Client: My target is a DUF6894 family protein from Bradyrhizobium: MARFYFHKHQDGKQIEDHKGRSFPDEQAACRHAFRAVAAIIGRIGRSDEQAGTYVGIEVHDGERTRCIVRAFIVVEHPRN

My starting minibinder is: HTVPPEFRLRFRRADGTTYTVDLAVDQDGRPPPLSDLAEMIAQIMDSLEVVEVEPLGSPAMRARGRRLVRRARRRLRRKAAQ

The predicted pose of the binder on its target:
């Protein structure tokens, strides 16, 4: 078990994770971040509200970044 | 500094608006395990009306991406059959 920190960046806001969460290994922590970004994208796609342009989650082990998941979002209008 | 996007997903909302999401995943300069990425893509496809999933990058990256998309689609088909 090791402690990993999940720092979120969304549309110019940074939310630092000062608490962290324990996982068996790095890959388990990264899978958690993958699922979290997928959930955020799902909420954006179902929402009536205008989507932002960026979501990122950085997985840090206290010494260095182990993975980063980034989603770049563009809204397009349908053709007439 | 930044890893280029590996996938472009397009999905449609009820009002006809199309969203494009470019995904970039970097794990210490290496591609993450195929099964973990496939799970992420399948989760997105399960929650939204995805009209297109386009692998991006070099020919080798796109080939890997096509395998990943096939795996994600198989996971969704298995779920739907249960």
């Amino acid at each position: 078990m090791a402690r990993f920190y999940f720092h979120k960046h969304q549309d110019g806001k940074q939310i630092e994770d000062h608490k962290g969460r324990s996982f068996p290994d790095e890959q388990a922590a990264c899978r958690h971040a993958f699922r979290a970004v997928a959930a955020i994208i799902g909420r954006i796609g179902r929402s009536d509200e205008q989507a932002g342009t960026y979501v990122g989650i950085e997985v840090h082990d206290g010494e260095r970044t182990r993975c980063i998941v980034r989603a770049f979002i563009v809204v397009e209008h349908p053709r007439n | 500094h930044t890893v280029p996007p590996e996938f472009r997903l397009r999905f449609r909302r009820a009002d006809g608006t199309t969203y494009t999401v470019d995904l970039a995943v970097d794990q210490d300069g290496r591609p993450p395990p195929l099964s973990d990425l496939a799970e992420m893509i399948a989760q997105i496809m399960d929650s939204l009306e995805v009209v297109e999933v386009e692998p991006l990058g070099s020919p080798a990256m796109r080939a890997r991406g096509r395998r990943l998309v096939r795996r994600a689609r198989r996971r969704l088909r298995r779920k739907a059959a249960q």

How does it sit?

Consultant: The binder's second strand pairs with the target's strand from Ile68 to Glu76. Its first helix lays Met40, Ile44 and Leu48 along the target helix from Phe34 to Gly45, while its Asp36 and Glu39 form salt bridges with target Arg31 and Arg35. All structures and binding effects here are computed, not measured. Each mutant is compared with the template, the best design so far.

Client: Would Asp28→Phe/Met40→Phe make a stronger or weaker binder?

Consultant: Neither; it is predicted to be comparable. Phe28 trades a salt bridge to target Arg64 and a backbone hydrogen bond for packing along target residues 65–68. Phe40 reaches beyond target Phe34 to Val37, Ala38 and Ile41. Gains and losses may cancel.

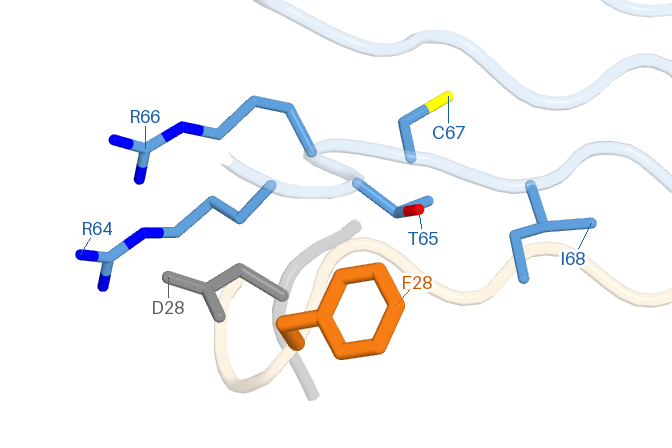
Asp28→Phe beside target Arg64 to Ile68, with the old side chain gray, the new orange and target residues blue. In every panel, a dashed line is a polar contact in that particular model; the discussion ignores those that don't recur across predictions.

Client: Is Pro33→Asp/Gln43→Met worth synthesizing for tighter binding?

Consultant: Probably not; predicted binding looks unchanged. Asp33 only grazes target Gln27, where proline rests. Met43 loses a hydrogen bond to the target's Arg35 backbone but packs against that residue, perhaps compensating.

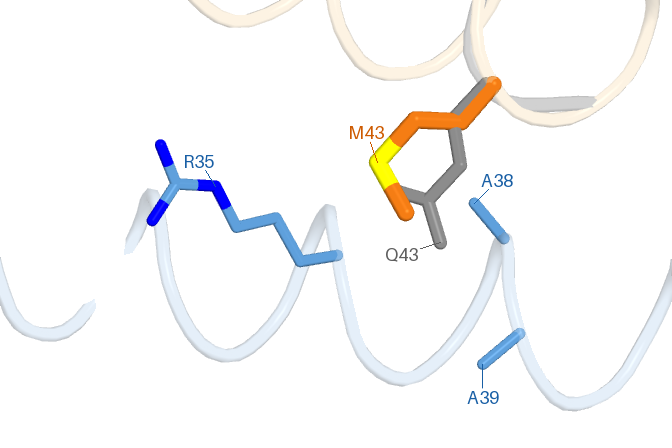
Gln43→Met beside target Arg35, Ala38 and Ala39.

Client: How would Asp22→Pro/Pro32→Arg change the interaction?

Consultant: It is expected to weaken it greatly. Proline has no amide hydrogen, and position 22 loses its backbone pairing with target Phe72. Arg32 also gives up most contact with target Phe34, so both may contribute.

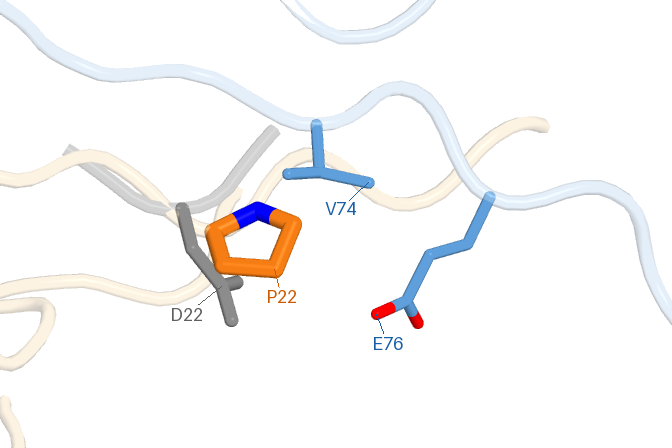
Asp22→Pro near target Val74 and Glu76, with the old binder overlaid on the new pose.

Client: With Asp28→Glu/Asp36→Leu, would you call the binder stronger or weaker?

Consultant: Weaker, by prediction. Glu28 adds a salt bridge to target Arg66 but lies near the target's negative Glu26. Leu36 loses the hydrogen bond to target Gln27, the bridge to Arg31 and contact with Phe34, which may outweigh that gain.

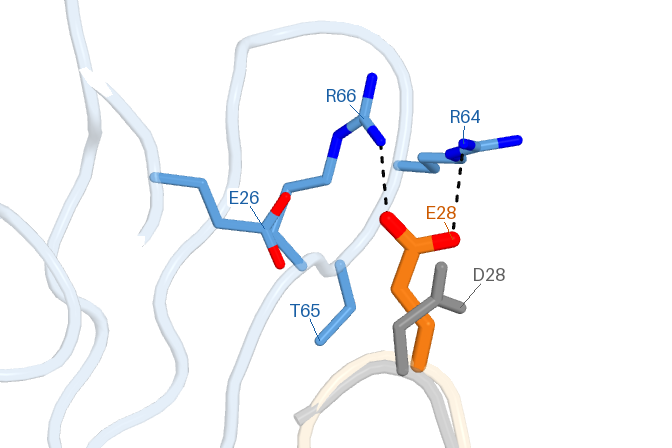
Asp28→Glu among target Glu26, Arg64 and Arg66.

Client: Is Tyr19→Phe/Gln27→Lys worth making?

Consultant: No, it is predicted to bind far worse. Lacking the hydroxyl, Phe19 loses the hydrogen bond to the target's Ala51 backbone. Lys27 loses hydrogen bonds to target Glu26 and Gln27, plus contact with Cys30. Either loss could matter.

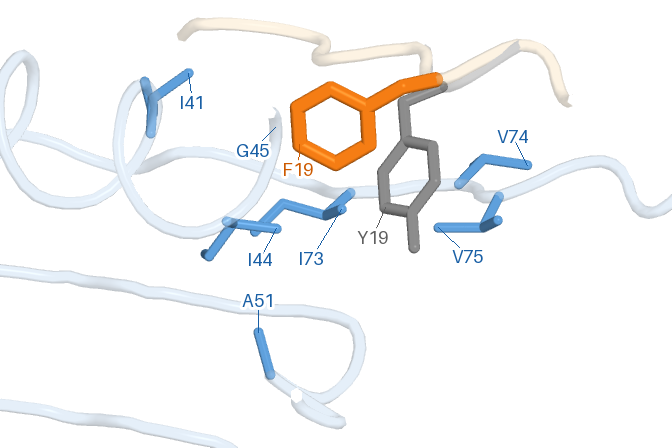
Tyr19→Phe near target Ala51, Ile73 and Val75.

Client: What would Tyr19→Met/Asp26→Lys do to the interaction?

Consultant: No real change is expected. Met19 still lies against target Ile44 and Ile73, suggesting that tyrosine is dispensable. Lys26 keeps the backbone hydrogen bond to target Ile68 despite the reversed charge.

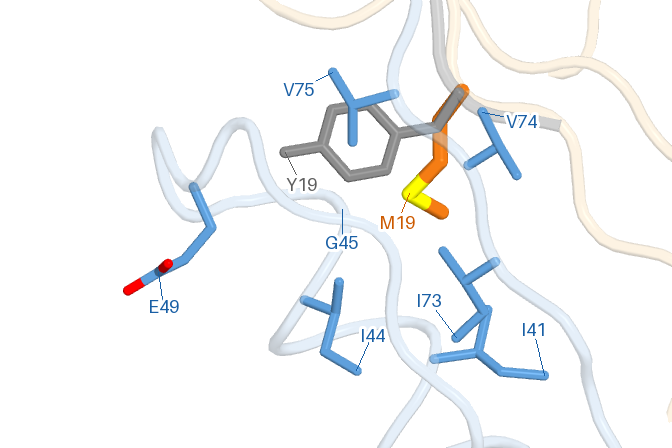
Tyr19→Met near target Ile44, Gly45 and Ile73.

Client: Is Phe11→Asn/Gly16→Tyr stronger or weaker?

Consultant: Much weaker, as modelled. The binder's Phe11 covers target Gly45, whereas the smaller, polar asparagine finds no lasting contact. Tyr16, like glycine, only brushes target Pro78 and seems to offer nothing in return.

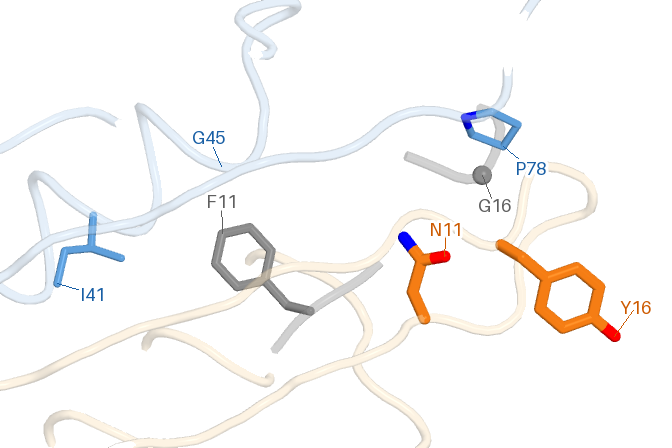
Phe11→Asn/Gly16→Tyr with target Ile41, Gly45 and Pro78.

Client: Should I synthesize Glu39→Phe/Ile44→Leu for tighter binding?

Consultant: No, predicted binding is worse. Phe39 replaces the salt bridge to target Arg35 with packing. Leu44 keeps target Ala38 but loses Ile41, so both charge and side-chain shape may count along this helix.

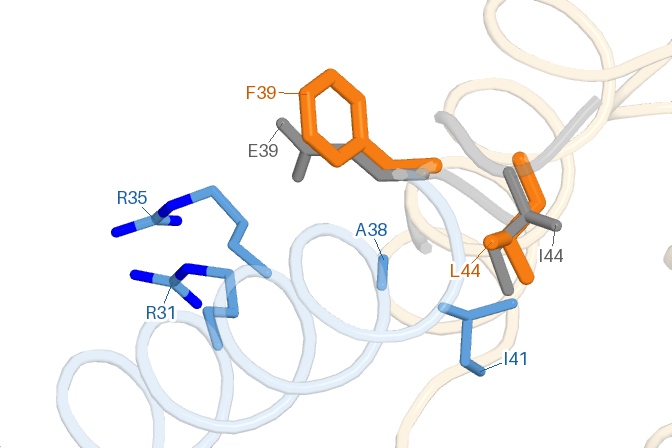
Glu39→Phe/Ile44→Leu facing target Arg35, Ala38 and Ile41.

Client: How would Leu23→Tyr/Ile44→Glu affect binding?

Consultant: It is predicted to weaken it sharply. Tyr23 adds contact with target Phe34, but Glu44 loses target Ile41. A carboxylate against this nonpolar patch is a plausible cost, though the bulkier tyrosine could contribute.

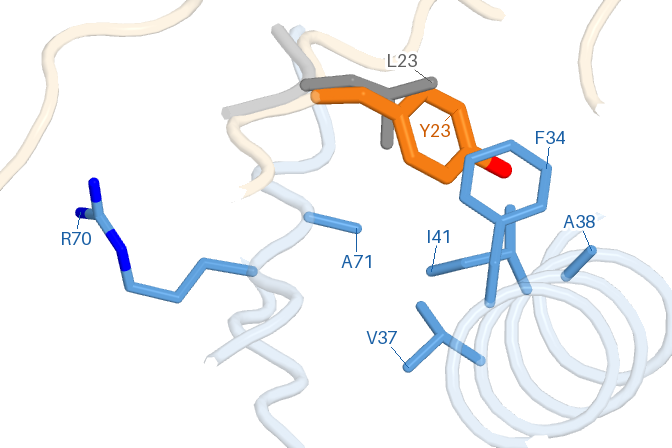
Leu23→Tyr near target Phe34, Ile41 and Ala71.

Client: Would Met40→Arg/Leu48→Lys be stronger or weaker?

Consultant: Far weaker in the prediction, with no reliable bound arrangement to read contacts from. Both substitutions put charges where hydrophobic side chains cover target Phe34, Ile41, Gly42 and Gly45, but this pair cannot separate their effects.

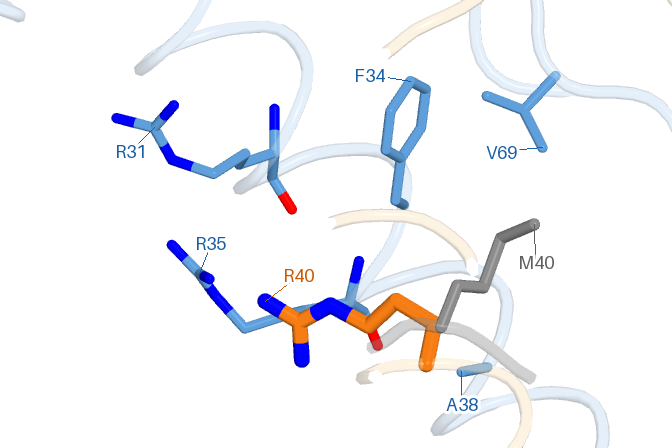
Met40→Arg overlaid on the template's pose, near target Arg31, Phe34 and Arg35.

Client: Does Leu23→Glu/Met40→Ala merit synthesis?

Consultant: No, it is expected to bind far worse, and its placement on the target is uncertain. In the template, Leu23 touches target Ala71 and Met40 touches target Phe34. Adding charge and removing bulk probably undermines that hydrophobic packing.

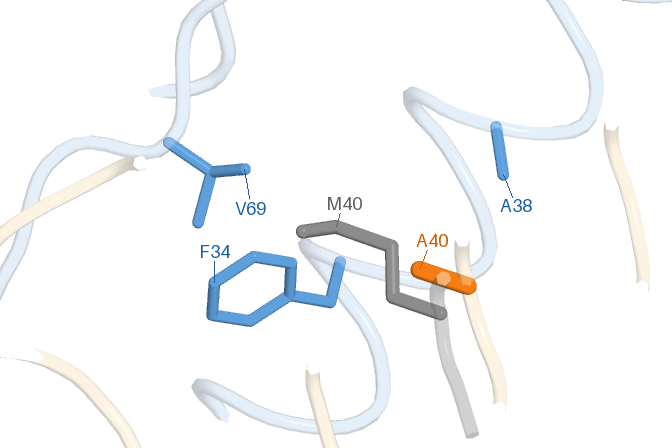
Met40→Ala with target Phe34, Ala38 and Val69.

Client: How would Thr18→Arg/Asp36→His change the interaction?

Consultant: It is predicted to strengthen it, so this becomes the template. Arg18 keeps the backbone pairing with target Glu76 and adds a salt bridge to it. His36 gives up aspartate's polar bonds but stays against target Gln27, Arg31 and Phe34, while binder Glu39 picks up the bridge to Arg31. The new charge pairs may explain the gain, though neither substitution is isolated.

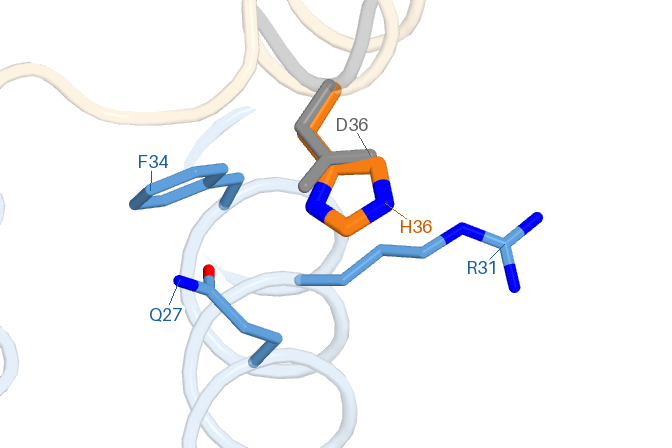
Asp36→His beside target Gln27, Arg31 and Phe34.

Client: If Pro32→Ser/Glu39→Gln is made on that template, is it stronger or weaker?

Consultant: Much weaker, by prediction. Ser32 lets go of target Phe34, and neutral Gln39 cannot keep the salt bridges to target Arg31 and Arg35. Both losses probably loosen the hold on the target helix.

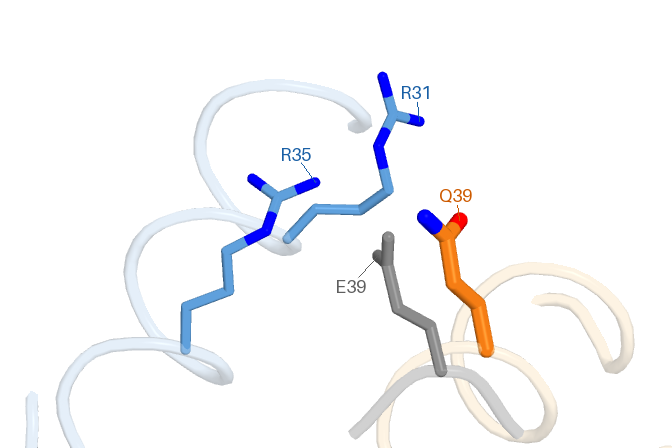
Glu39→Gln facing target Arg31 and Arg35.

Client: Is Val21→Met/Leu48→Lys worth synthesizing?

Consultant: Probably not; computed binding is about the same. Met21 keeps target Ala71 but loses Ile73. Lys48 still touches target Ile41, hydrogen-bonds to the target backbone and pairs with its Glu49. That tolerance points toward Arg40 as the problem in the earlier Lys48 mutant.

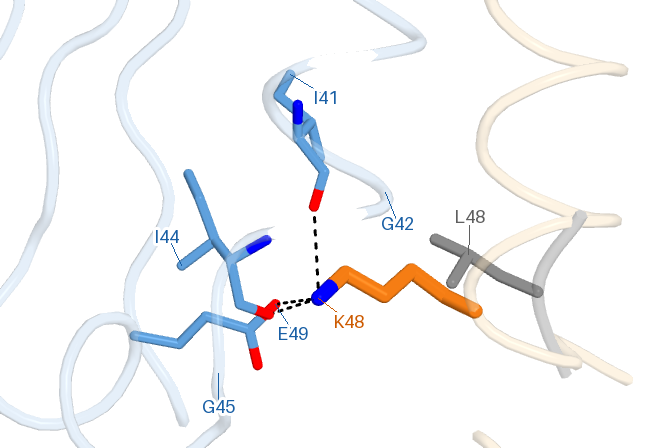
Leu48→Lys near target Ile41, Ile44 and Glu49.

Client: What effect would Arg13→Tyr/Asp26→Ile have?

Consultant: A large predicted weakening. The binder's Arg13 hydrogen-bonds to the target backbone at Ile44, Ser47 and Glu49, whereas tyrosine bonds only to Gly45. Ile26 retains its pairing with target Ile68, so the lost arginine network seems the likelier cause.

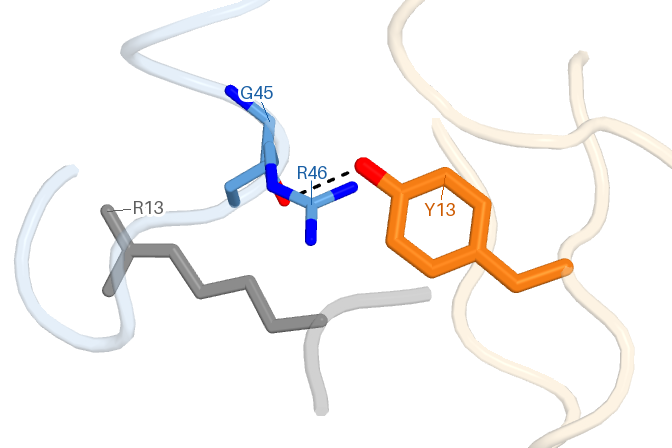
Arg13→Tyr near target Gly45 and Arg46, with the old binder overlaid on the new pose.

Client: Would you call Tyr19→Glu/Leu48→Tyr stronger or weaker?

Consultant: Weaker, as modelled, and the binder shifts. Glu19 loses target Ala51 and Ile73, while Tyr48 leaves target Ile41 for neighbours including Arg43 and Arg46. Charge at 19 may suit that nonpolar surface poorly, but the shift blurs the cause.

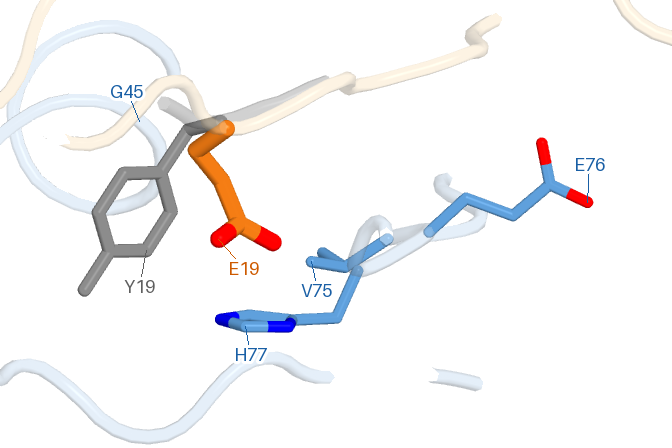
Tyr19→Glu near target Gly45, Val75 and His77, with the old binder overlaid on the new pose.

Client: Is Tyr19→Leu/Ala24→Thr worth making for tighter binding?

Consultant: Yes, likely worth it; predicted binding improves, and this becomes the template. Leu19 keeps target Ile73 and Val75 and exchanges Ala51 for Gly45. Thr24 makes the same backbone bond to target Arg70 as alanine. Leucine's fit or threonine's preference for strands could be responsible.

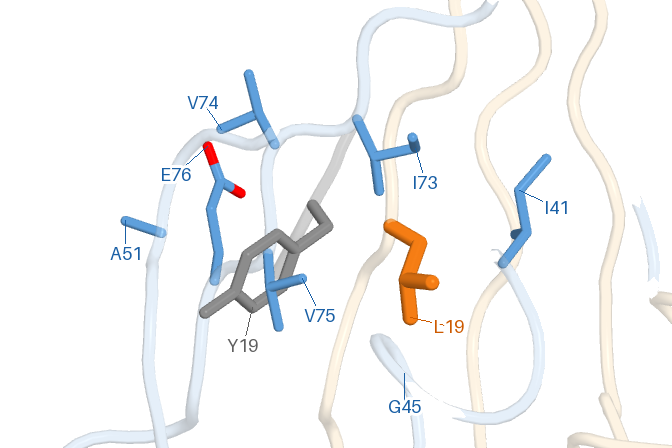
Tyr19→Leu among target Gly45, Ile73 and Val75.

Client: How would Leu19→Tyr/Pro59→Glu change the interaction?

Consultant: It likely wouldn't, according to the prediction. Tyr19 loses target Ile73 but hydrogen-bonds to the Gly45 backbone, and binder position 59 makes no stable contact either way. This cautions against crediting leucine alone for the previous gain.

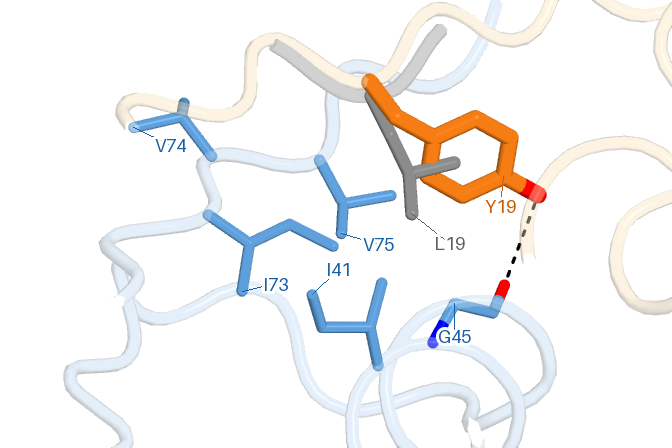
Leu19→Tyr among target Gly45, Ile73 and Val75.

Client: Does Val21→Gly/Asp28→Glu give a stronger or weaker binder?

Consultant: A weaker one is predicted. Gly21 removes packing against target Ile41 and Ile73 and may make the strand more flexible. Glu28 adds a bridge to target Arg66, apparently too little to compensate, and remains near target Glu26.

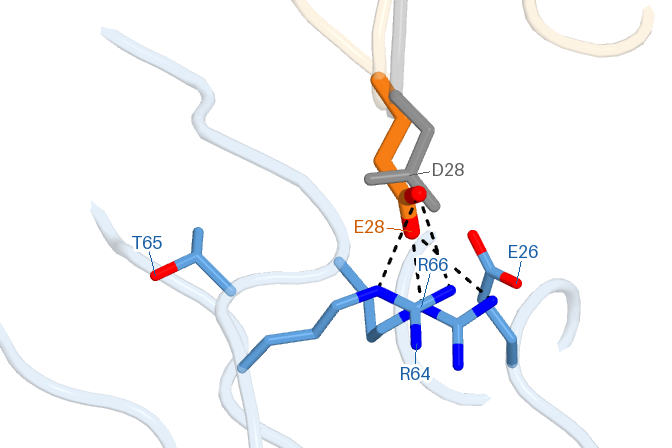
Asp28→Glu beside target Glu26, Arg64 and Arg66.

Client: Which design comes out best overall?

Consultant: The one carrying Thr18→Arg/Tyr19→Leu/Ala24→Thr/Asp36→His, which has a confidently modelled interface and is predicted to bind better than the start: HTVPPEFRLRFRRADGTRLTVDLTVDQDGRPPPLSHLAEMIAQIMDSLEVVEVEPLGSPAMRARGRRLVRRARRRLRRKAAQ

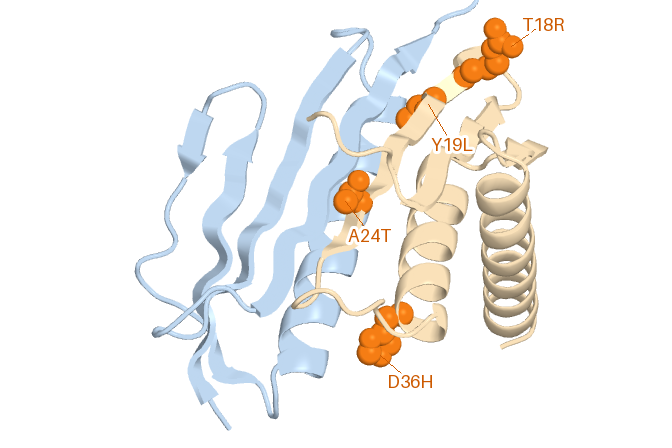
The final complex, with the target pale blue, the binder pale orange and substituted side chains as orange spheres.

Client: So what does this target want from a binder?

Consultant: Because the substitutions come in pairs, individual preferences are inferences. The predictions favor an unbroken binder strand from 18 to 26, paired with the target's strand. That means arginine at 18 for target Glu76, an uncharged, largely hydrophobic residue at 19 such as leucine, tyrosine or methionine, nonpolar bulk at 21, and possibly threonine at 24.

Against the target helix, they favor binder Pro32, methionine or phenylalanine at 40, and Ile44 covering the patch from target Phe34 to Ile41. Around that patch, they favor binder His36 and Glu39 by the target's arginines, and binder Arg13 reaching the target backbone. Position 48 can accept lysine.

They argue against proline or glycine within the paired strand, charge at binder positions 19, 23, 40 or 44, and giving up the binder's Phe11 or Gln27.